# A nanobody against toluene monooxygenase

## The starting interface

The starting design is a 118-residue nanobody that sits against strands and neighbouring loops of toluene monooxygenase from Pseudomonadota (the sequence shown may be one domain of it). Every structure and binding outcome here is computed, and none is measured.

Target: MALFPIIGRFEGDFVPHLCPVDTDDTMPVIAEKVAVHSVARRVPPNPDAQGYEVLVDGEVIAEDRTLGELNLAPLYWVDVRWKRA

Starting design: QVQLVETGGGLVQPGGSLKLSCAASGSSISLYAMGWYRQAPGKQRELVATMFTDGGIWSEDSVKGRFTISRDNAKNTVYLQMNSLKPEDTAVYYCNAIDTDRNLEQYWGQGTQVTVSS

Co-folded model of the target and the binder:
Amino acid sequence: MALFPIIGRFEGDFVPHLCPVDTDDTMPVIAEKVAVHSVARRVPPNPDAQGYEVLVDGEVIAEDRTLGELNLAPLYWVDVRWKRA
Amino acid sequence: QVQLVETGGGLVQPGGSLKLSCAASGSSISLYAMGWYRQAPGKQRELVATMFTDGGIWSEDSVKGRFTISRDNAKNTVYLQMNSLKPEDTAVYYCNAIDTDRNLEQYWGQGTQVTVSS
């Protein structure tokens, strides 16, 4: 496990964040680390949502993948949004 | 508004060591993600190591185990200890501060040359 810097932005937020994440983090964990900067701040909470999903280069990443498996460059842009059922 | 000044570069033989310093003024380094980048001739500037606001660190695989980022908040200074230097490490090294909460606004030093050569 090792810290890794990504740039995260939650859908609907105008402010991206430099987020320390761990190479062992799965997608739900990464999503929470990004969402904490946006949800209940510039993005309203969504009590009906069934969690978050993570997108890299416009593609939803499977929840069981880890950050390390993606082989991203440091400071890579990662989008997060409410999961769509 | 933070100003950054790097020192400690120079000429060193392969296998040698250098310690770079980045003195900050105008704001506390604890408010920023502090980083060291390098740029070799004809290449893009690349992130080498960073220290997050909470003190956690990351470093690029090619320097992991050889380079160590650290800080001294009392001196408002960030360091890069470079050991086991290789000719491939030859570059201008830049200190960088990123405001993680202000649209990732970045502040850069002027750079310090590191040359690793026989």

Residues are numbered sequentially along each chain, without an antibody numbering scheme.

The interface is mostly hydrophobic. In the binder's CDR2, T50 rests on target P5, F52 covers target L3, P5, L18 and P20, and W58 lies against target L3, F4, P5 and P74. In CDR3, the backbone of T100 hydrogen-bonds to target H17, while L104 meets target I7, P16, H17 and L18. Binder A33, I98 and T100 also gather around target L18, and framework L47 leans on target L75.

Each step makes substitutions in the running best, initially the starting design, and is compared with it.

## CDR2 and CDR3 against the target strands

Q: Is predicted binding diminished in the F52V, N103Y variant?

A: Yes, greatly. F52 spreads its ring over target L3, P5, L18 and P20, whereas N103 only grazes target F14, V15 and P16. The variant has no reliable placement on the target. Valine is probably too small to cover the ring's patch, though the added tyrosine may also contribute. Neither is kept.

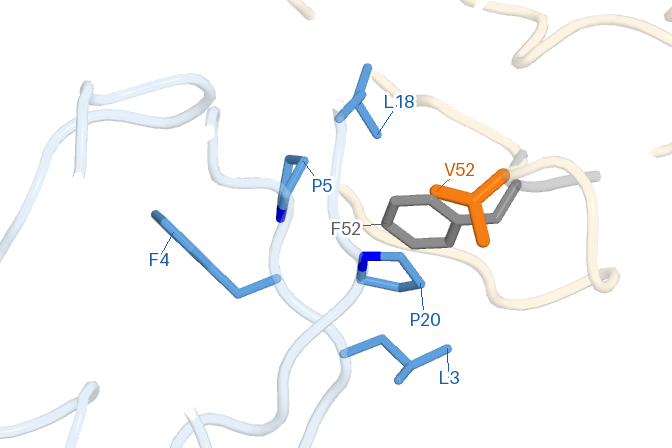
F52V, laid onto the earlier design's pose near target L3, F4, P5, L18 and P20, with the old side chain gray, the new one orange and target residues blue. The close-ups each come from a single predicted structure, whose polar contacts are dashed; the text follows the consensus of the predictions, so the two can differ.

Q: Does modelled binding get worse or better with I57L and T100L?

A: Much worse, most likely, and both are dropped. I57 hardly reaches target L3, while T100 sits against target H17 and L18. With no trustworthy pose, the new contacts are unknown. Leucine retains the backbone that bonds to H17, but its larger, nonpolar side chain may fit poorly there. The change at 57 cannot be excluded.

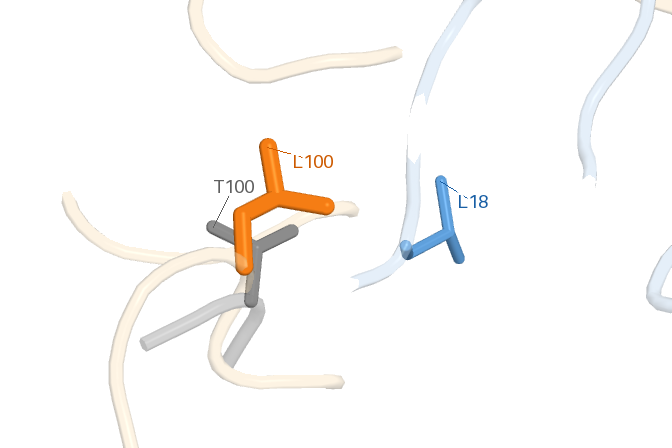
T100L beside target L18.

Q: Do T100V and L104Y reduce the binder's predicted affinity?

A: Yes, they reduce it sharply, and no convincing complex forms. Valine resembles threonine in shape but lacks its hydroxyl beside target H17 and L18. Tyrosine puts a long, rigid side chain where L104 fits against target I7, P16, H17 and L18. Lost polarity, crowding or both could be responsible. The starting design stays.

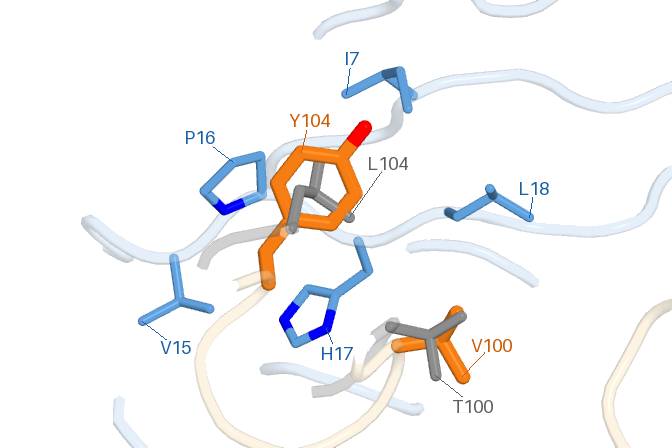
L104Y and T100V among target I7, V15, P16, H17 and L18.

Q: Would I57T with W58Y be expected to disrupt binding?

A: Yes, severely, so neither is carried forward. Threonine makes a marginal contact with target L3 more polar, and tyrosine shrinks the ring that covers target L3, F4, P5 and P74. The variant's position is too uncertain to show which change matters.

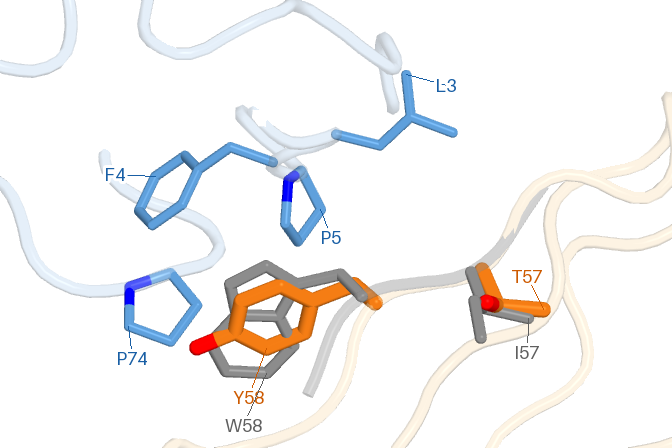
W58Y and I57T near target L3, F4, P5 and P74.

Q: Is computed binding diminished in the A33L, T100M variant?

A: Yes, heavily, and the pair is discarded. A33 and T100 both touch target L18, and both replacements are larger and hydrophobic. They might crowd that shared neighbour, or methionine might be a poor match beside target H17. No dependable pose is available to check either idea.

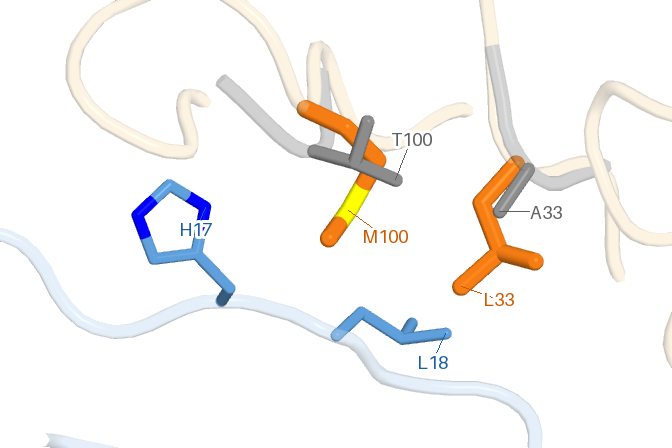
T100M and A33L, laid onto the earlier design's pose beside target H17 and L18.

Q: Is binding predicted to get worse or better with W58Q?

A: Far worse, most likely, and W58 stays. This single substitution is enough to leave the binder without a credible placement. Tryptophan offers a flat face to target L3, F4, P5 and P74, and prolines pack well against aromatic rings. Flexible, polar glutamine probably cannot replace that surface.

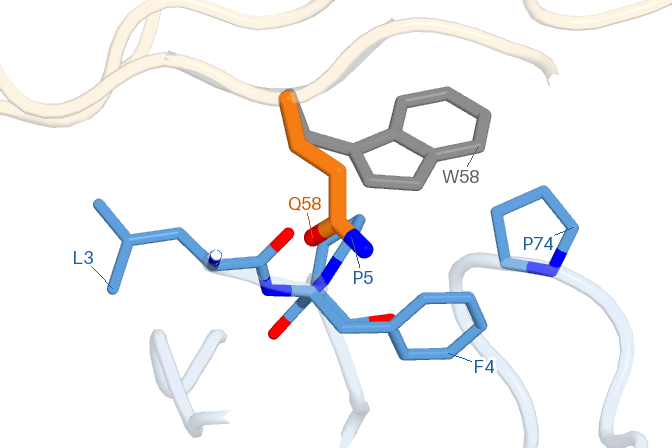
W58Q, laid onto the earlier design's pose near target L3, F4, P5 and P74.

Q: Do W58Y and T100W reduce the modelled affinity?

A: Yes, by a wide margin, and both are set aside. Position 58 remains aromatic, while the largest side chain replaces a small, polar one beside target H17 and L18. No clear binding mode emerges. Position 100 is a suspect, since every nonpolar replacement so far accompanies a large loss, but each comes with a second substitution.

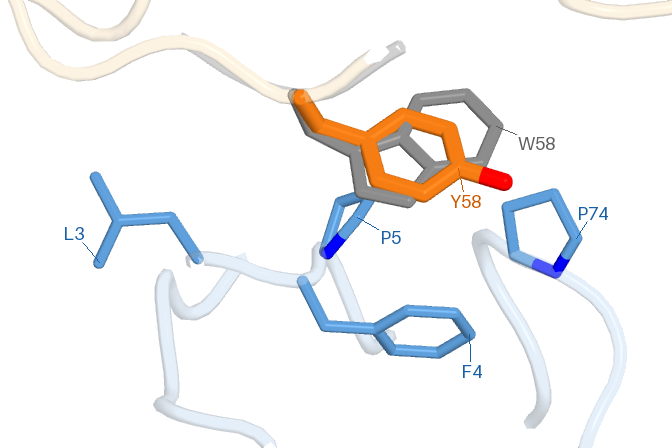
W58Y next to target L3, F4, P5 and P74.

Q: Would F52Y with D101Y disrupt predicted binding?

A: Yes, it is badly disrupted, with no settled pose. F52Y adds a hydroxyl among nonpolar target L3, P5, L18 and P20, where it may lack a hydrogen-bond partner. D101Y removes a charge and adds bulk at a position that only brushes target V15 and H17. Either could be costly, and neither is kept.

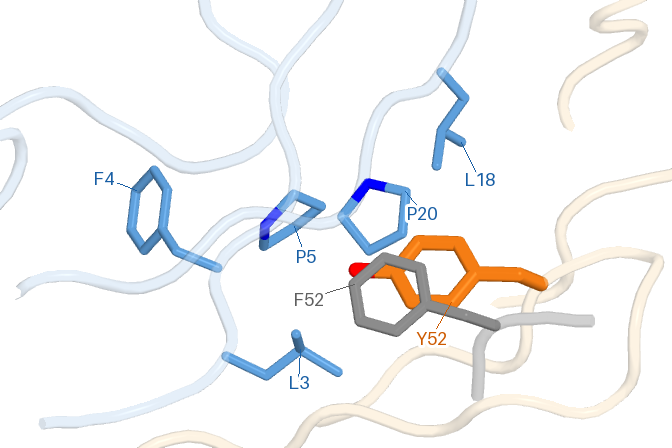
F52Y against target L3, F4, P5, L18 and P20.

Q: Is expected binding diminished in the T50A, D101L variant?

A: Yes, greatly, and the starting design remains the running best. Alanine offers less to target P5 than T50 does, and leucine removes the acidic group near target V15 and H17. The complex cannot be placed reliably. Both replacements of D101 accompany large losses, but its faint contacts do not explain why, and neither is tested alone.

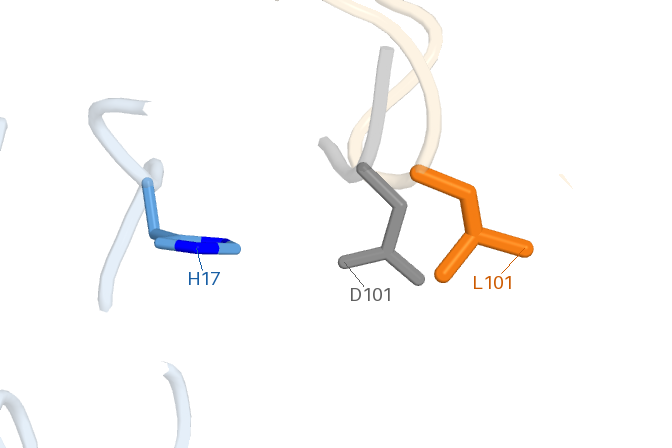
D101L, laid onto the earlier design's pose beside target H17.

## Around target V15, H17 and L18

Q: Does computed binding get worse or better with T100D?

A: Better, most likely. T100 bonds to target H17 through its backbone and rests on target L18. D100 presses against H17, hydrogen-bonds to it, and also bonds to the backbone of L18. Binder A33 loses its packing on L18, yet the design improves.

A short carboxylate suits a histidine and an exposed strand backbone, both of which can donate hydrogen bonds. This may be what leucine, valine, methionine and tryptophan lack here. T100D joins the running best.

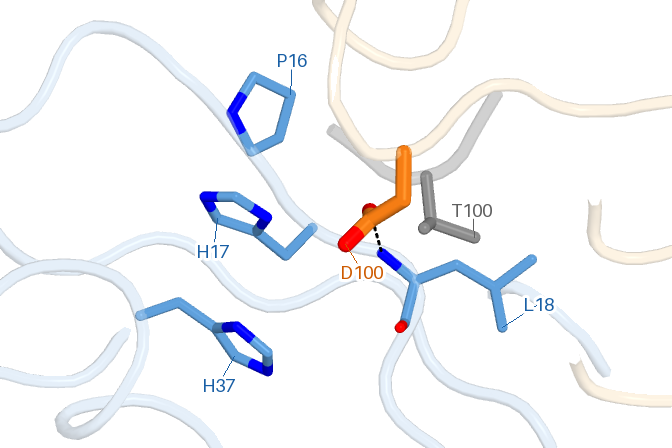
T100D with target P16, H17, L18 and H37.

Q: Do N103L and Q106R reduce the predicted affinity?

A: No, they raise it, and both are carried forward. N103 only skims target F14, V15 and P16, whereas L103 settles on V15, a natural hydrophobic partner. Q106 has no steady target contact, and R106 just reaches target L75. The leucine is the more visible explanation, but the gain belongs to the pair.

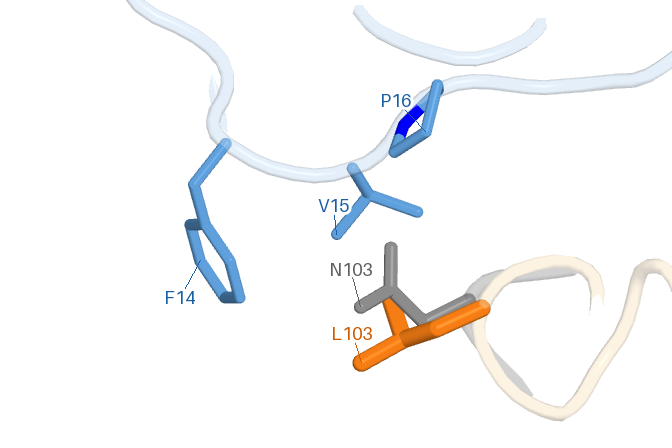
N103L beside target F14, V15 and P16.

## Around target P5 and L18

Q: Would T50L with D54A disrupt modelled binding?

A: No, it enhances binding greatly, and both enter the running best. By this step T50 makes only a glancing contact with target P5. The longer, nonpolar L50 packs against that proline, plausibly filling a gap. Position 54 has no steady contact before or after, so any benefit from removing its charge is unexplained, and credit cannot be divided. The gain comes even though binder W58 loses its packing on target L3, and binder I98 on target L18.

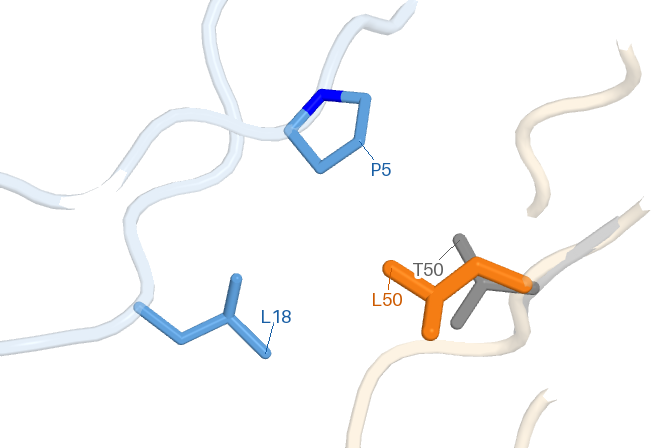
T50L near target P5 and L18.

Q: Is predicted binding diminished in the A33Y variant?

A: No, it is about the same. A33 now scarcely meets target L18, while Y33 lies against it. Binder F52 also gains contact with target F4, and binder I98 returns to L18. The extra packing brings no clear benefit, so A33 stays. A large residue fits here in this background, which weakens crowding at 33 as an explanation for the A33L, T100M result.

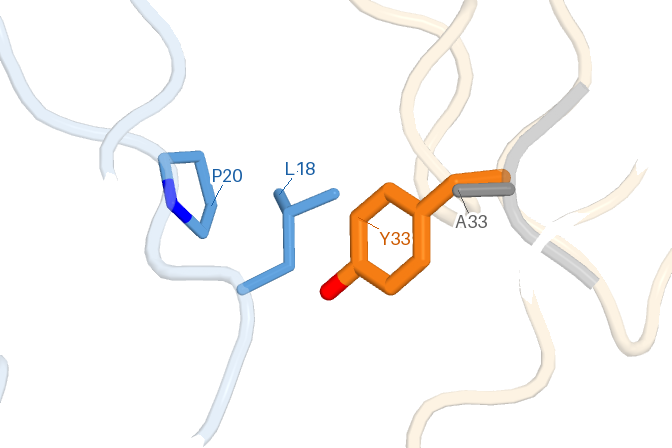
A33Y beside target L18 and P20.

Q: Does expected binding get worse or better with L50Y and D100G?

A: Much worse, most likely, with no believable pose, and both are dropped. Glycine removes the side chain that engages target H17 and the L18 backbone, and it may loosen CDR3. Tyrosine may be too bulky for the space L50 occupies over target P5. Two contact points change together, so neither can be singled out.

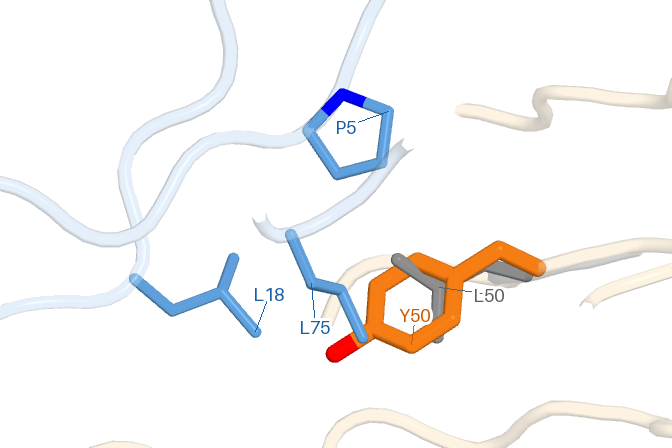
L50Y among target P5, L18 and L75.

## The flanks of the interface

Q: Does L103P reduce the computed affinity?

A: No, it leaves it roughly as is, although the contacts shift. L103 rests on target V15, whereas P103 meets target I7, P16 and H17. Binder D100 trades its earlier hydrogen bonds for a backbone-to-backbone bond with target L18, and binder L104 leaves target I7. Binder F52 gains target F4, and binder I98 gains target L18. Proline's constrained backbone seems to rearrange the loop, with gains and losses cancelling. L103 stays.

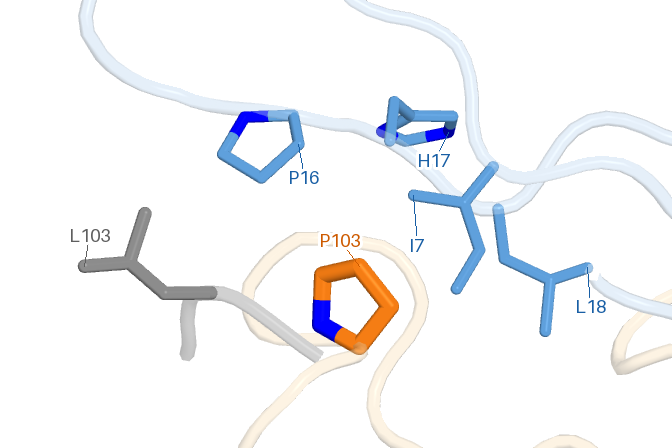
L103P near target I7, P16, H17 and L18, with the old binder laid onto the new pose.

Q: Would W58Y on its own be expected to disrupt binding?

A: No, binding looks undisturbed. Y58 covers target F4, P5 and P74, just as W58 does in the running best. Set beside W58Q, this suggests that an aromatic face matters more than tryptophan itself. It also casts suspicion on I57T and T100W in the earlier pairs, although those use the starting background, where W58 reaches target L3 too. With no clear gain, W58 stays.

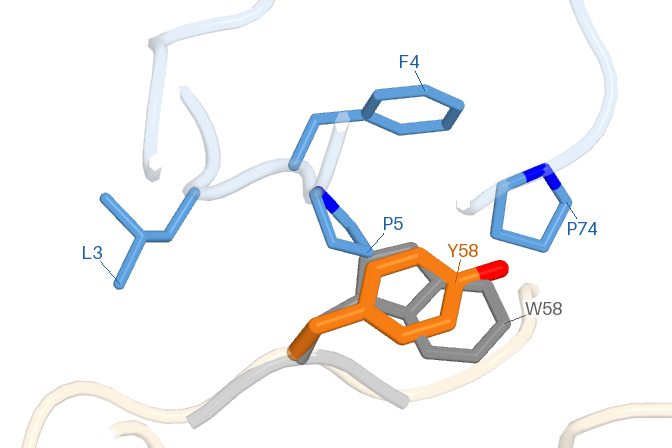
W58Y against target L3, F4, P5 and P74.

## What this target wants from a binder

The overall best design carries T50L, D54A, T100D, N103L and Q106R. It has a confidently modelled interface and is predicted to bind far better than the starting design.

Final design: QVQLVETGGGLVQPGGSLKLSCAASGSSISLYAMGWYRQAPGKQRELVALMFTAGGIWSEDSVKGRFTISRDNAKNTVYLQMNSLKPEDTAVYYCNAIDDDRLLERYWGQGTQVTVSS

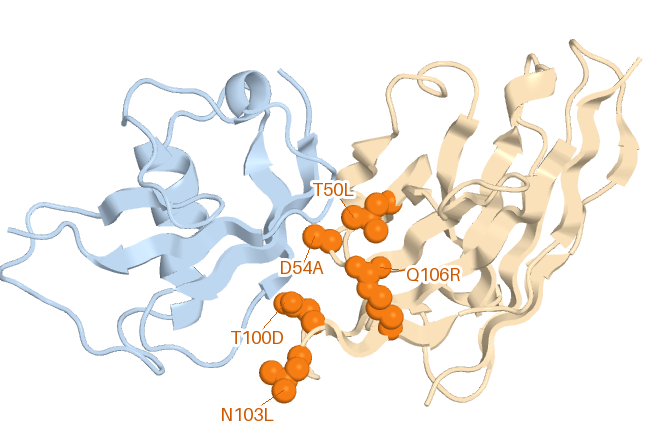
The whole final complex, with the target pale blue, the binder pale orange and side chains that differ from the start as orange spheres.

The predictions favor broad hydrophobic coverage with a polar anchor. On the CDR2 side, that means leucine at binder position 50 over target P5, phenylalanine at 52 across target L3, P5, L18 and P20, and tryptophan or tyrosine at 58 against target F4, P5 and P74. Framework L47, never varied, adds packing on target P74 and L75.

In CDR3, they favor aspartate at 100, hydrogen-bonding to target H17 and the L18 backbone. Leucine or proline serves at 103, and L104 covers target I7, P16, H17 and L18. A54 and R106 arrive in improving pairs, but their own value is unknown, and enlarging 33 to tyrosine brings no clear gain.

The clearest thing to avoid is trading the ring at 58 for a flexible, polar residue such as glutamine. The predictions also disfavor nonpolar residues or glycine at 100, alanine or tyrosine at 50, tyrosine at 103 or 104, and the replacements tried for F52, I57 and D101, though all of those warnings rest on paired substitutions.